Our target is the nucleoid-associated protein FJ299_13670, from an unclassified member of the Planctomycetota.

Its sequence: MWRSAEARGPEKEPMSGPLGDMGSLLRQAQAMQRELDKVREELKRASVRGSAGGGAVQVEASGDKQITRVRLDPELIKGGDVALIEELVLLASKDALTKAEQLAEKGMSRVTGGLQLPGM

The starting antibody Fv, numbered sequentially along each chain: VH: QVQLVQSGAEVKKPGASVKVSCKGSGYTFTNDIMHWVRQAPGQRLEWIGEIDLKSGVTKYNQKFKGRVTLTVDISASTAYMELSSLRSEDTAVYYCARTSFGGPSSDDRLIWGQGTLVTVSS VL: DVVMTQSPLSLPVTPGEPASISCRSSQSMLHSRYKIVVNWYLQKPGQSPQLLIYGNKNRFSGVPDRFSGSGSGTDFTLKISRVEAEDVGVYYCMQLTEDSYTFGQGTKVEIK

This is the structural model for those sequences.
Amino acid sequence: MWRSAEARGPEKEPMSGPLGDMGSLLRQAQAMQRELDKVREELKRASVRGSAGGGAVQVEASGDKQITRVRLDPELIKGGDVALIEELVLLASKDALTKAEQLAEKGMSRVTGGLQLPGM
Amino acid sequence: QVQLVQSGAEVKKPGASVKVSCKGSGYTFTNDIMHWVRQAPGQRLEWIGEIDLKSGVTKYNQKFKGRVTLTVDISASTAYMELSSLRSEDTAVYYCARTSFGGPSSDDRLIWGQGTLVTVSS
Amino acid sequence: DVVMTQSPLSLPVTPGEPASISCRSSQSMLHSRYKIVVNWYLQKPGQSPQLLIYGNKNRFSGVPDRFSGSGSGTDFTLKISRVEAEDVGVYYCMQLTEDSYTFGQGTKVEIK
Repeated sequence: MWRSAEARGPEKEPMSGPLGDMGSLLRQAQAMQRELDKVREELKRASVRGSAGGGAVQVEASGDKQITRVRLDPELIKGGDVALIEELVLLASKDALTKAEQLAEKGMSRVTGGLQLPGM
Repeated sequence: QVQLVQSGAEVKKPGASVKVSCKGSGYTFTNDIMHWVRQAPGQRLEWIGEIDLKSGVTKYNQKFKGRVTLTVDISASTAYMELSSLRSEDTAVYYCARTSFGGPSSDDRLIWGQGTLVTVSS
Repeated sequence: DVVMTQSPLSLPVTPGEPASISCRSSQSMLHSRYKIVVNWYLQKPGQSPQLLIYGNKNRFSGVPDRFSGSGSGTDFTLKISRVEAEDVGVYYCMQLTEDSYTFGQGTKVEIK
């Protein structure tokens, strides 16, 4: 009579049934989560840059999409066109934030291989 | 002096690839966003894309996405544009142009390279 | 696809007289909250393009005050109040309202 092992195969052998496969997937998911957390911390320290008006407006953002600096050309200010200044700031800000998103997607995608895992 | 110096003219066959270099000098290279623009004979200027020389983040004109790759070697202060699967209509002068962040003056904010002629002929 | 259309494509001028170049964007409803912003470039014979006007009307550093830009919506104009011999070359408008950068065909300015 074979011992019916309700919970195992050979004790020193890695589990290779459905429970073993699920345990391996859980360990992979936990390792991936740790790597994603590292990427998120790196993104906070990363810097991307957007511009508009041939560099008359320059915006810096972090990889986690925080605007950290805005620079305006003094000659643009002397022109006194508030609506134009506002539009250039909007364009440069969007440029910087789009680049922050691309950087974040690259960082996360490198870890995930571009796929969503079960239990993520 | 702030300068952008590009690699020399190239002659290529259809289906080949070309890699044009753009070397910056006289400033901190990673302060730049590098743009690439081309001009075919008798045609308008055409924006190819840009690369943030600090972060490596790129944007591409959709017409070239899939055939163009922008890269940078920071230690060599050199940006690269590689265009693959060349066709005769890719015959053009290729320019790099930089927008500086926090440069010493407004005069340094926009500098163009001298251009690189790429000829694609069978 | 955004198209920038310049008029005229060829502009022979007499030195001392004014010149005007128009640029029209085909973009109308792509993003209702974003305005079209145009730069103007001059490419002199045998040279790389140089920036003249940014943000529709702002002269770049070192650009003479005889150059002026105007316009809004989809219609933009570059004016030269008194053309000088060194102003010959091809003038380009460029749109930069989003991640899309599009040049006009160019206007060749030459002395009559």

Every structure here is computed, and the effect of each edit is judged from the modelled interface rather than measured.

We begin with histidine in place of light-chain Asp99, in CDR-L3, and predicted affinity stays about level. The aspartate only grazes the target's Thr98 and the histidine finds no steady partner, so little seems to be at stake. The starting design remains the running best.

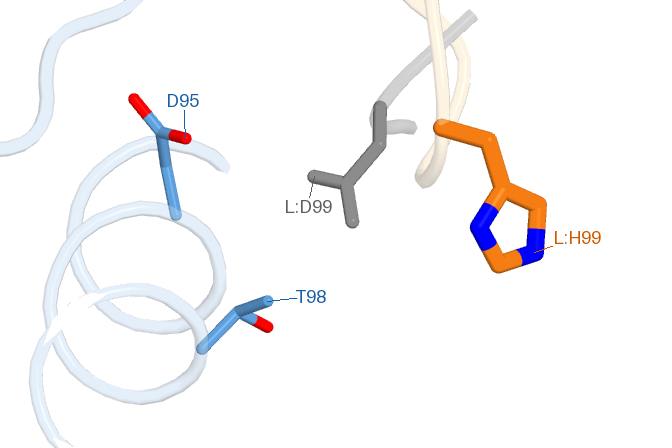
Histidine (orange) in place of light-chain Asp99 (gray), with the target's Asp95 and Thr98 in blue. Each close-up shows one of several predicted models, with close polar atoms joined by dashes; the text counts only contacts that most of the models share.

Next comes glutamine in place of heavy-chain Phe101, in CDR-H3, with histidine in place of light-chain Tyr101, in CDR-L3. This mutant ranks far worse and is dropped. The phenylalanine lies against the target's Arg49, Ser51 and Gln58, while the tyrosine only brushes Ser51. Losing that greasy cover over the target's strands is the likelier cause, but the edits come together and the mutant cannot be placed reliably on the target.

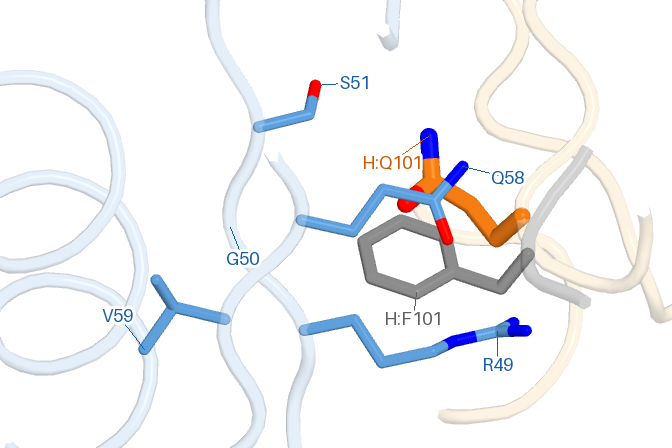
Glutamine in place of heavy-chain Phe101, with the target's Arg49, Ser51 and Gln58.

Now take asparagine in place of light-chain Arg33, in CDR-L1, and tyrosine in place of light-chain Asn58, in CDR-L2. Predicted binding is essentially unchanged. Either residue at light-chain position 33 only skims the target around Glu87. The tyrosine turns glancing contacts into packing against the target's Leu76, Gly79 and Leu84, yet the pair brings no net benefit, and neither edit is kept.

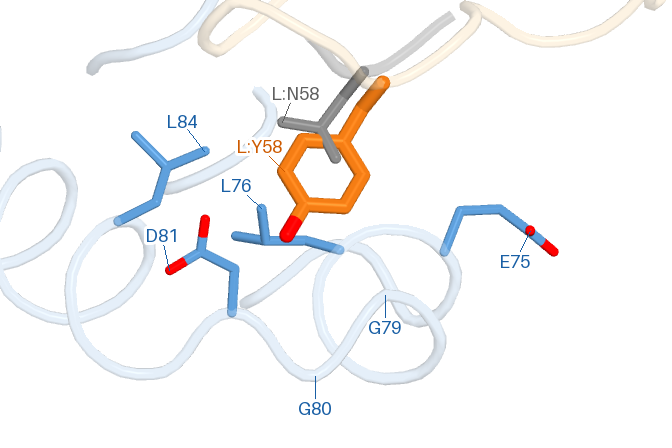
Tyrosine in place of light-chain Asn58, with the target's Leu76, Gly79 and Leu84.

With aspartate in place of heavy-chain Gly103, in CDR-H3, predicted affinity rises sharply, and we have a new running best. The glycine has no steady contact, and the aspartate hardly reaches the target's Gln58, so look at its neighbours. Heavy-chain Gly102 gains a backbone hydrogen bond to the target's Arg71, and heavy-chain Pro104 settles against that arginine and Gln58. Since glycine is unusually flexible, replacing it may hold the loop in a shape that suits this surface.

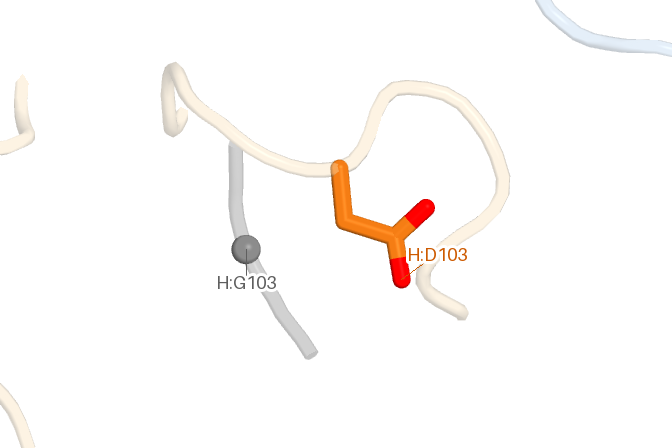
Aspartate in place of heavy-chain Gly103, with no target residue near enough to draw.

On that background, we have serine in place of heavy-chain Asp52 and valine in place of heavy-chain Leu53, both in CDR-H2. The result is expected to be a much weaker binder, and we leave it behind. The aspartate forms a salt bridge with the target's Arg49, which the leucine scarcely meets. Serine cannot supply that charge, a plausible cause, though the mutant's placement is too uncertain to inspect and the valine may contribute.

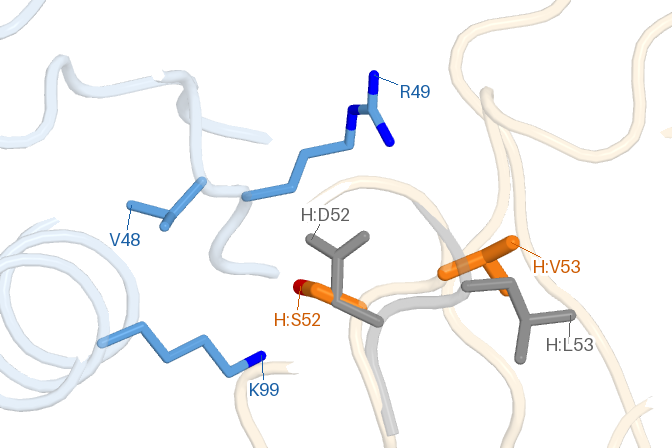
Serine in place of heavy-chain Asp52 and valine in place of heavy-chain Leu53, with the target's Val48, Arg49 and Lys99.

What about glutamate in place of heavy-chain Asp52, with serine in place of heavy-chain Gly102? The modelled interface deteriorates, so the running best stands. Glutamate rests against the target's Val48 and Arg49 and hydrogen-bonds to the arginine's backbone, but the salt bridge is gone. Heavy-chain Asp32 and Lys54 also lose their hold on that arginine. The serine keeps the backbone bond to the target's Arg71 but not to Gln58. The longer acid may fit poorly, although we cannot separate the edits.

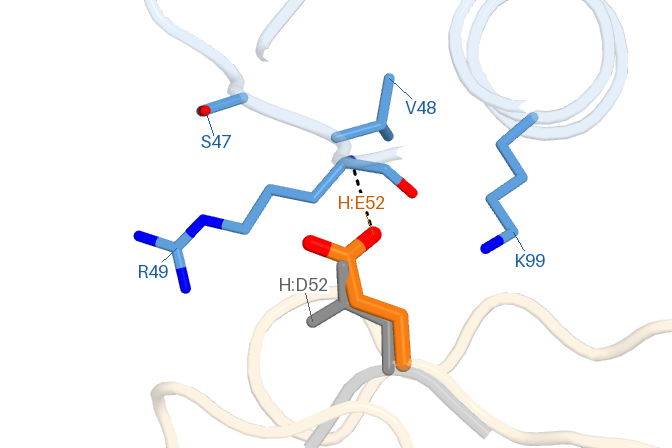
Glutamate in place of heavy-chain Asp52, with the target's Ser47, Val48, Arg49 and Lys99.

Methionine in place of heavy-chain Val57, in CDR-H2, gives weaker predicted binding and is not kept. Valine sits against Lys99 and Leu103 on a target helix, whereas methionine meets Gln102 and Leu103. A compact, branched side chain may suit this spot better than a long, flexible one.

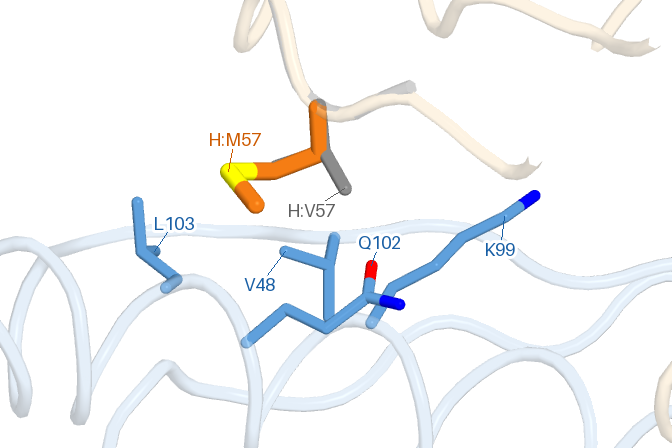
Methionine in place of heavy-chain Val57, with the target's Lys99, Gln102 and Leu103.

Consider asparagine in place of heavy-chain Asp32, in CDR-H1, together with arginine in place of heavy-chain Glu50, in CDR-H2. Predicted affinity falls steeply, and both edits are discarded. The aspartate makes a backbone hydrogen bond with the target's Arg49. The glutamate, though near the target's acidic Asp95, pairs with its Lys99. Arginine would face that lysine with a like charge, which may be the trouble, but there is no dependable structure for this mutant and either edit could matter.

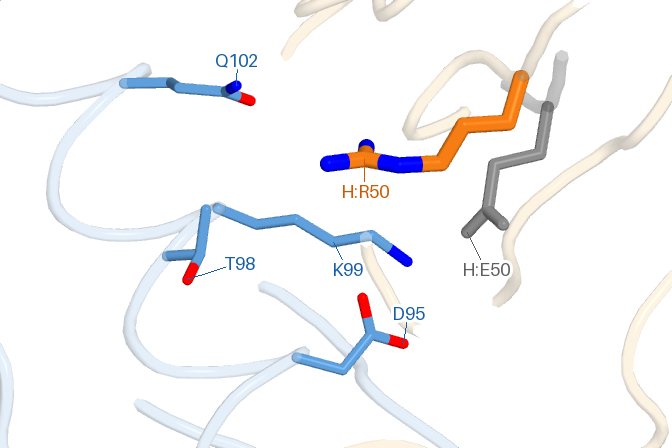
Arginine in place of heavy-chain Glu50, laid onto the earlier design's pose, with the target's Asp95 and Lys99.

The next mutant carries aspartate in place of heavy-chain Gly102 and aspartate in place of light-chain Leu96, in CDR-L3. It ranks better and becomes the running best. The heavy-chain aspartate retains the backbone bond to the target's Arg71 and gives up the one to Gln58. The light-chain edit exchanges packing against the target's Ala52 for a hydrogen bond to the backbone of Gly53. That target loop may prefer a polar partner, but the gain belongs to the pair.

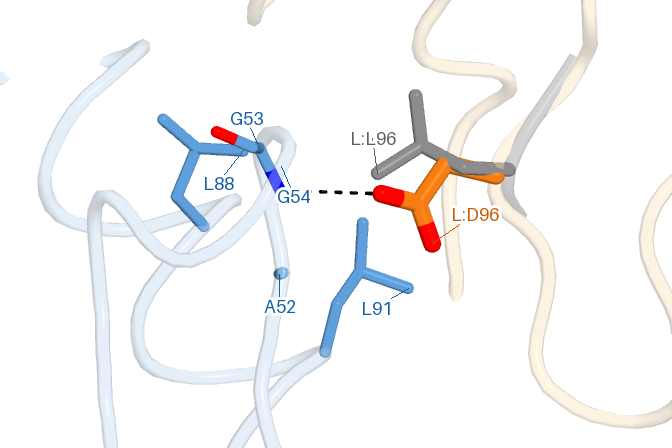
Aspartate in place of light-chain Leu96, with the target's Ala52, Gly53 and Gly54.

From there, take methionine in place of heavy-chain Phe101 and arginine in place of light-chain Tyr34, in CDR-L1. Predicted binding is stronger, and both edits join the running best. Methionine still covers the target's Arg49, Ser51 and Gln58, so a ring appears unnecessary. The tyrosine lies along the target's Leu90, Leu91 and Lys94; the arginine keeps Leu90 and forms a salt bridge with Glu87. That attraction may outweigh the like charge of nearby Lys94, though neither edit is tested alone.

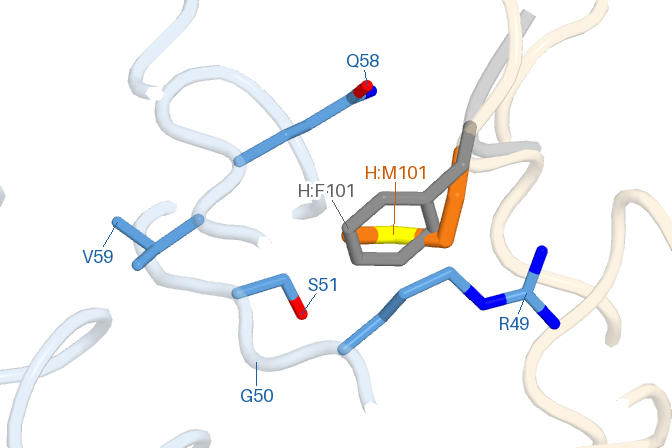
Methionine in place of heavy-chain Phe101, with the target's Arg49, Ser51 and Gln58.

With lysine in place of heavy-chain Asp32, predicted affinity falls, so the aspartate stays. The backbone hydrogen bond with the target's Arg49 disappears, and lysine makes no lasting contact of its own. A positive charge is probably unwelcome in the loop that holds this arginine.

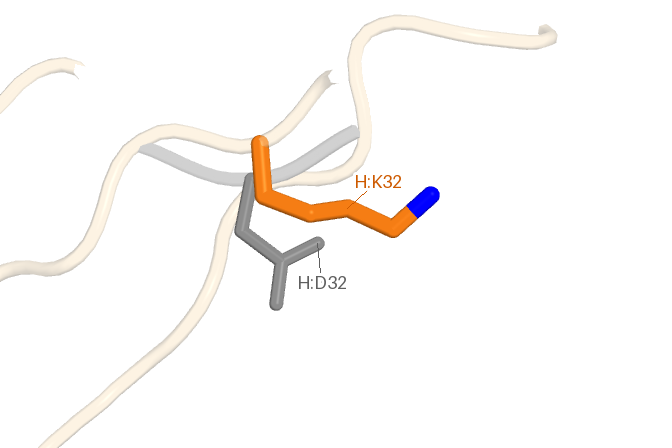
Lysine in place of heavy-chain Asp32, with no target residue near enough to draw.

Turning to CDR-L3, we have glutamate in place of light-chain Asp96 and aspartate in place of light-chain Glu98. The mutant ranks about the same and is not carried forward. The new glutamate preserves the bond to the target's Gly53 backbone and also reaches Ala52. The new aspartate forms a salt bridge with the target's Lys94 but leaves Leu91. Meanwhile light-chain Tyr54 loses the target's Asp73 and Leu76, so gains and losses may cancel.

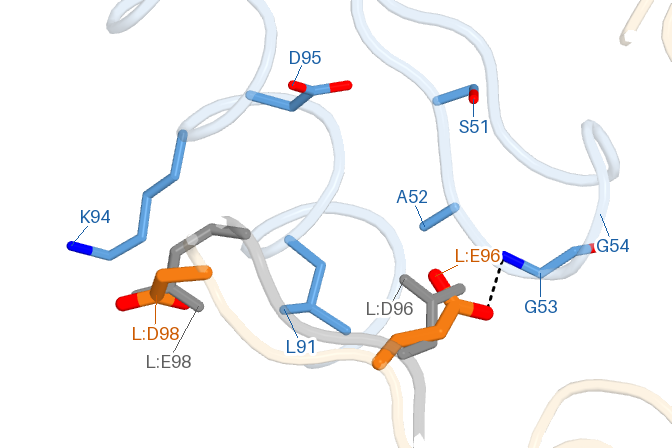
Glutamate in place of light-chain Asp96 and aspartate in place of light-chain Glu98, with the target's Ala52, Gly53, Leu91 and Lys94.

In CDR-H3, asparagine in place of heavy-chain Ser100 and lysine in place of heavy-chain Ser105 leave predicted affinity about where it is. The backbone bond from heavy-chain position 100 to the target's Gln58 survives the change of side chain. Lysine leans on the target's Pro74, which serine only grazes, but the running best is unchanged.

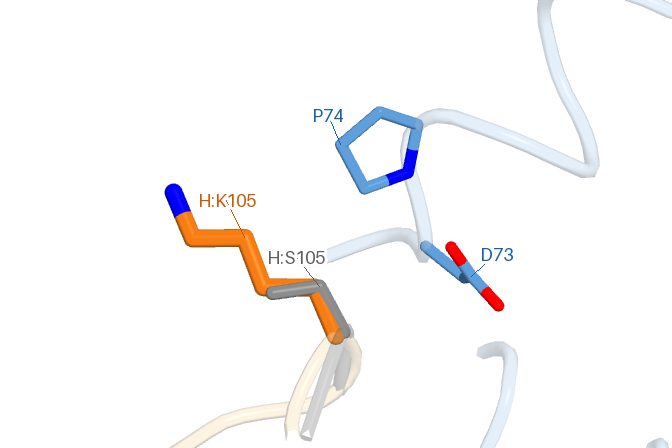
Lysine in place of heavy-chain Ser105, with the target's Asp73 and Pro74.

Glutamine in place of light-chain Tyr101 makes no appreciable difference to predicted binding, and we keep the tyrosine. Only a faint contact with the target's Ser51 is lost. This tolerance supports, without proving, the idea that heavy-chain Gln101 was the costly half of the earlier pair.

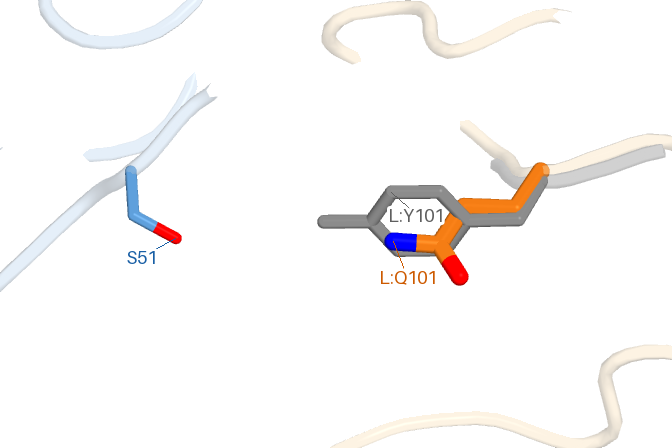
Glutamine in place of light-chain Tyr101, with the target's Ser51.

With isoleucine in place of light-chain Lys35, in CDR-L1, the mutant is expected to bind about as well as the running best, which stays. Packing shifts from the target's Ala83 to Leu84, while both residues touch its Glu87 and make a backbone hydrogen bond to it. The backbone may matter more here than the side chain's charge.

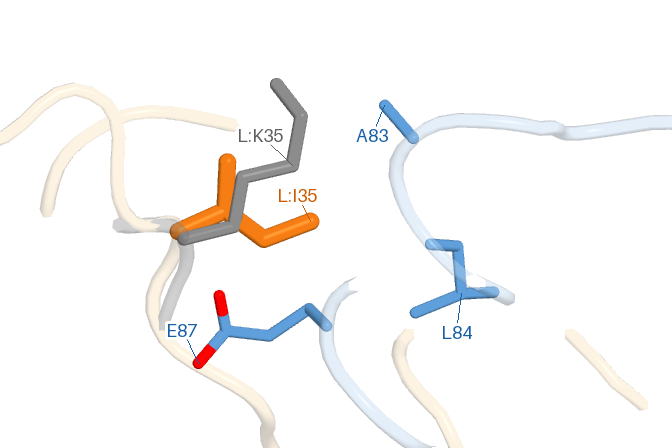
Isoleucine in place of light-chain Lys35, with the target's Ala83, Leu84 and Glu87.

The best design overall therefore carries heavy-chain Met101, Asp102 and Asp103, with light-chain Arg34 and Asp96. It ranks far better than the start, and its interface is predicted with confidence.

Its sequence: VH: QVQLVQSGAEVKKPGASVKVSCKGSGYTFTNDIMHWVRQAPGQRLEWIGEIDLKSGVTKYNQKFKGRVTLTVDISASTAYMELSSLRSEDTAVYYCARTSMDDPSSDDRLIWGQGTLVTVSS VL: DVVMTQSPLSLPVTPGEPASISCRSSQSMLHSRRKIVVNWYLQKPGQSPQLLIYGNKNRFSGVPDRFSGSGSGTDFTLKISRVEAEDVGVYYCMQDTEDSYTFGQGTKVEIK

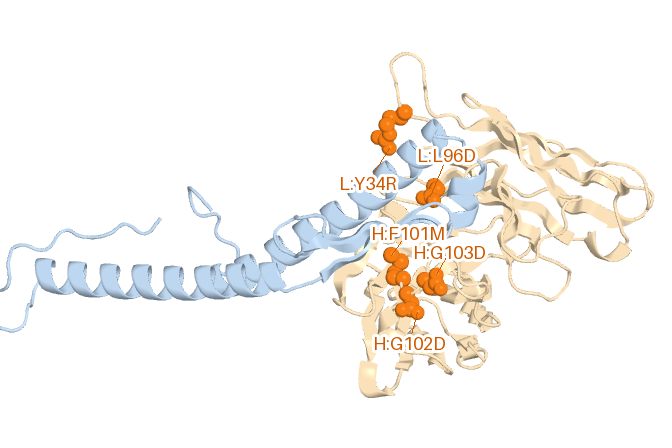
The whole final complex, with the target pale blue, the binder pale orange and the side chains that differ from the start as orange spheres.

So what does this target want? Around its Arg49, the predictions favor short acids at heavy-chain positions 32 and 52, and a hydrophobic side chain, methionine or phenylalanine, at heavy-chain 101. The clearest gain from a single edit is aspartate at heavy-chain 103, which appears to help CDR-H3 meet the target's Gln58 and Arg71.

Along the target's helices, the favored design pairs heavy-chain Glu50 with Lys99, sets a compact heavy-chain Val57 against Leu103, and brings light-chain Arg34 to Glu87. An acid of either length at light-chain 96 reaches the target's Gly53 backbone. Salt bridges from heavy-chain Lys59 and Arg109 and light-chain Lys57 also persist, though no edit tests them.

The predictions argue against lysine at heavy-chain 32 and methionine at heavy-chain 57. On the less direct evidence of paired edits, they also discourage reversing the charge of heavy-chain Glu50, neutralizing or lengthening heavy-chain Asp52, and putting polar glutamine at heavy-chain 101. Extra packing at the fringe, from light-chain 58 or heavy-chain 105, brings no evident gain in predicted affinity.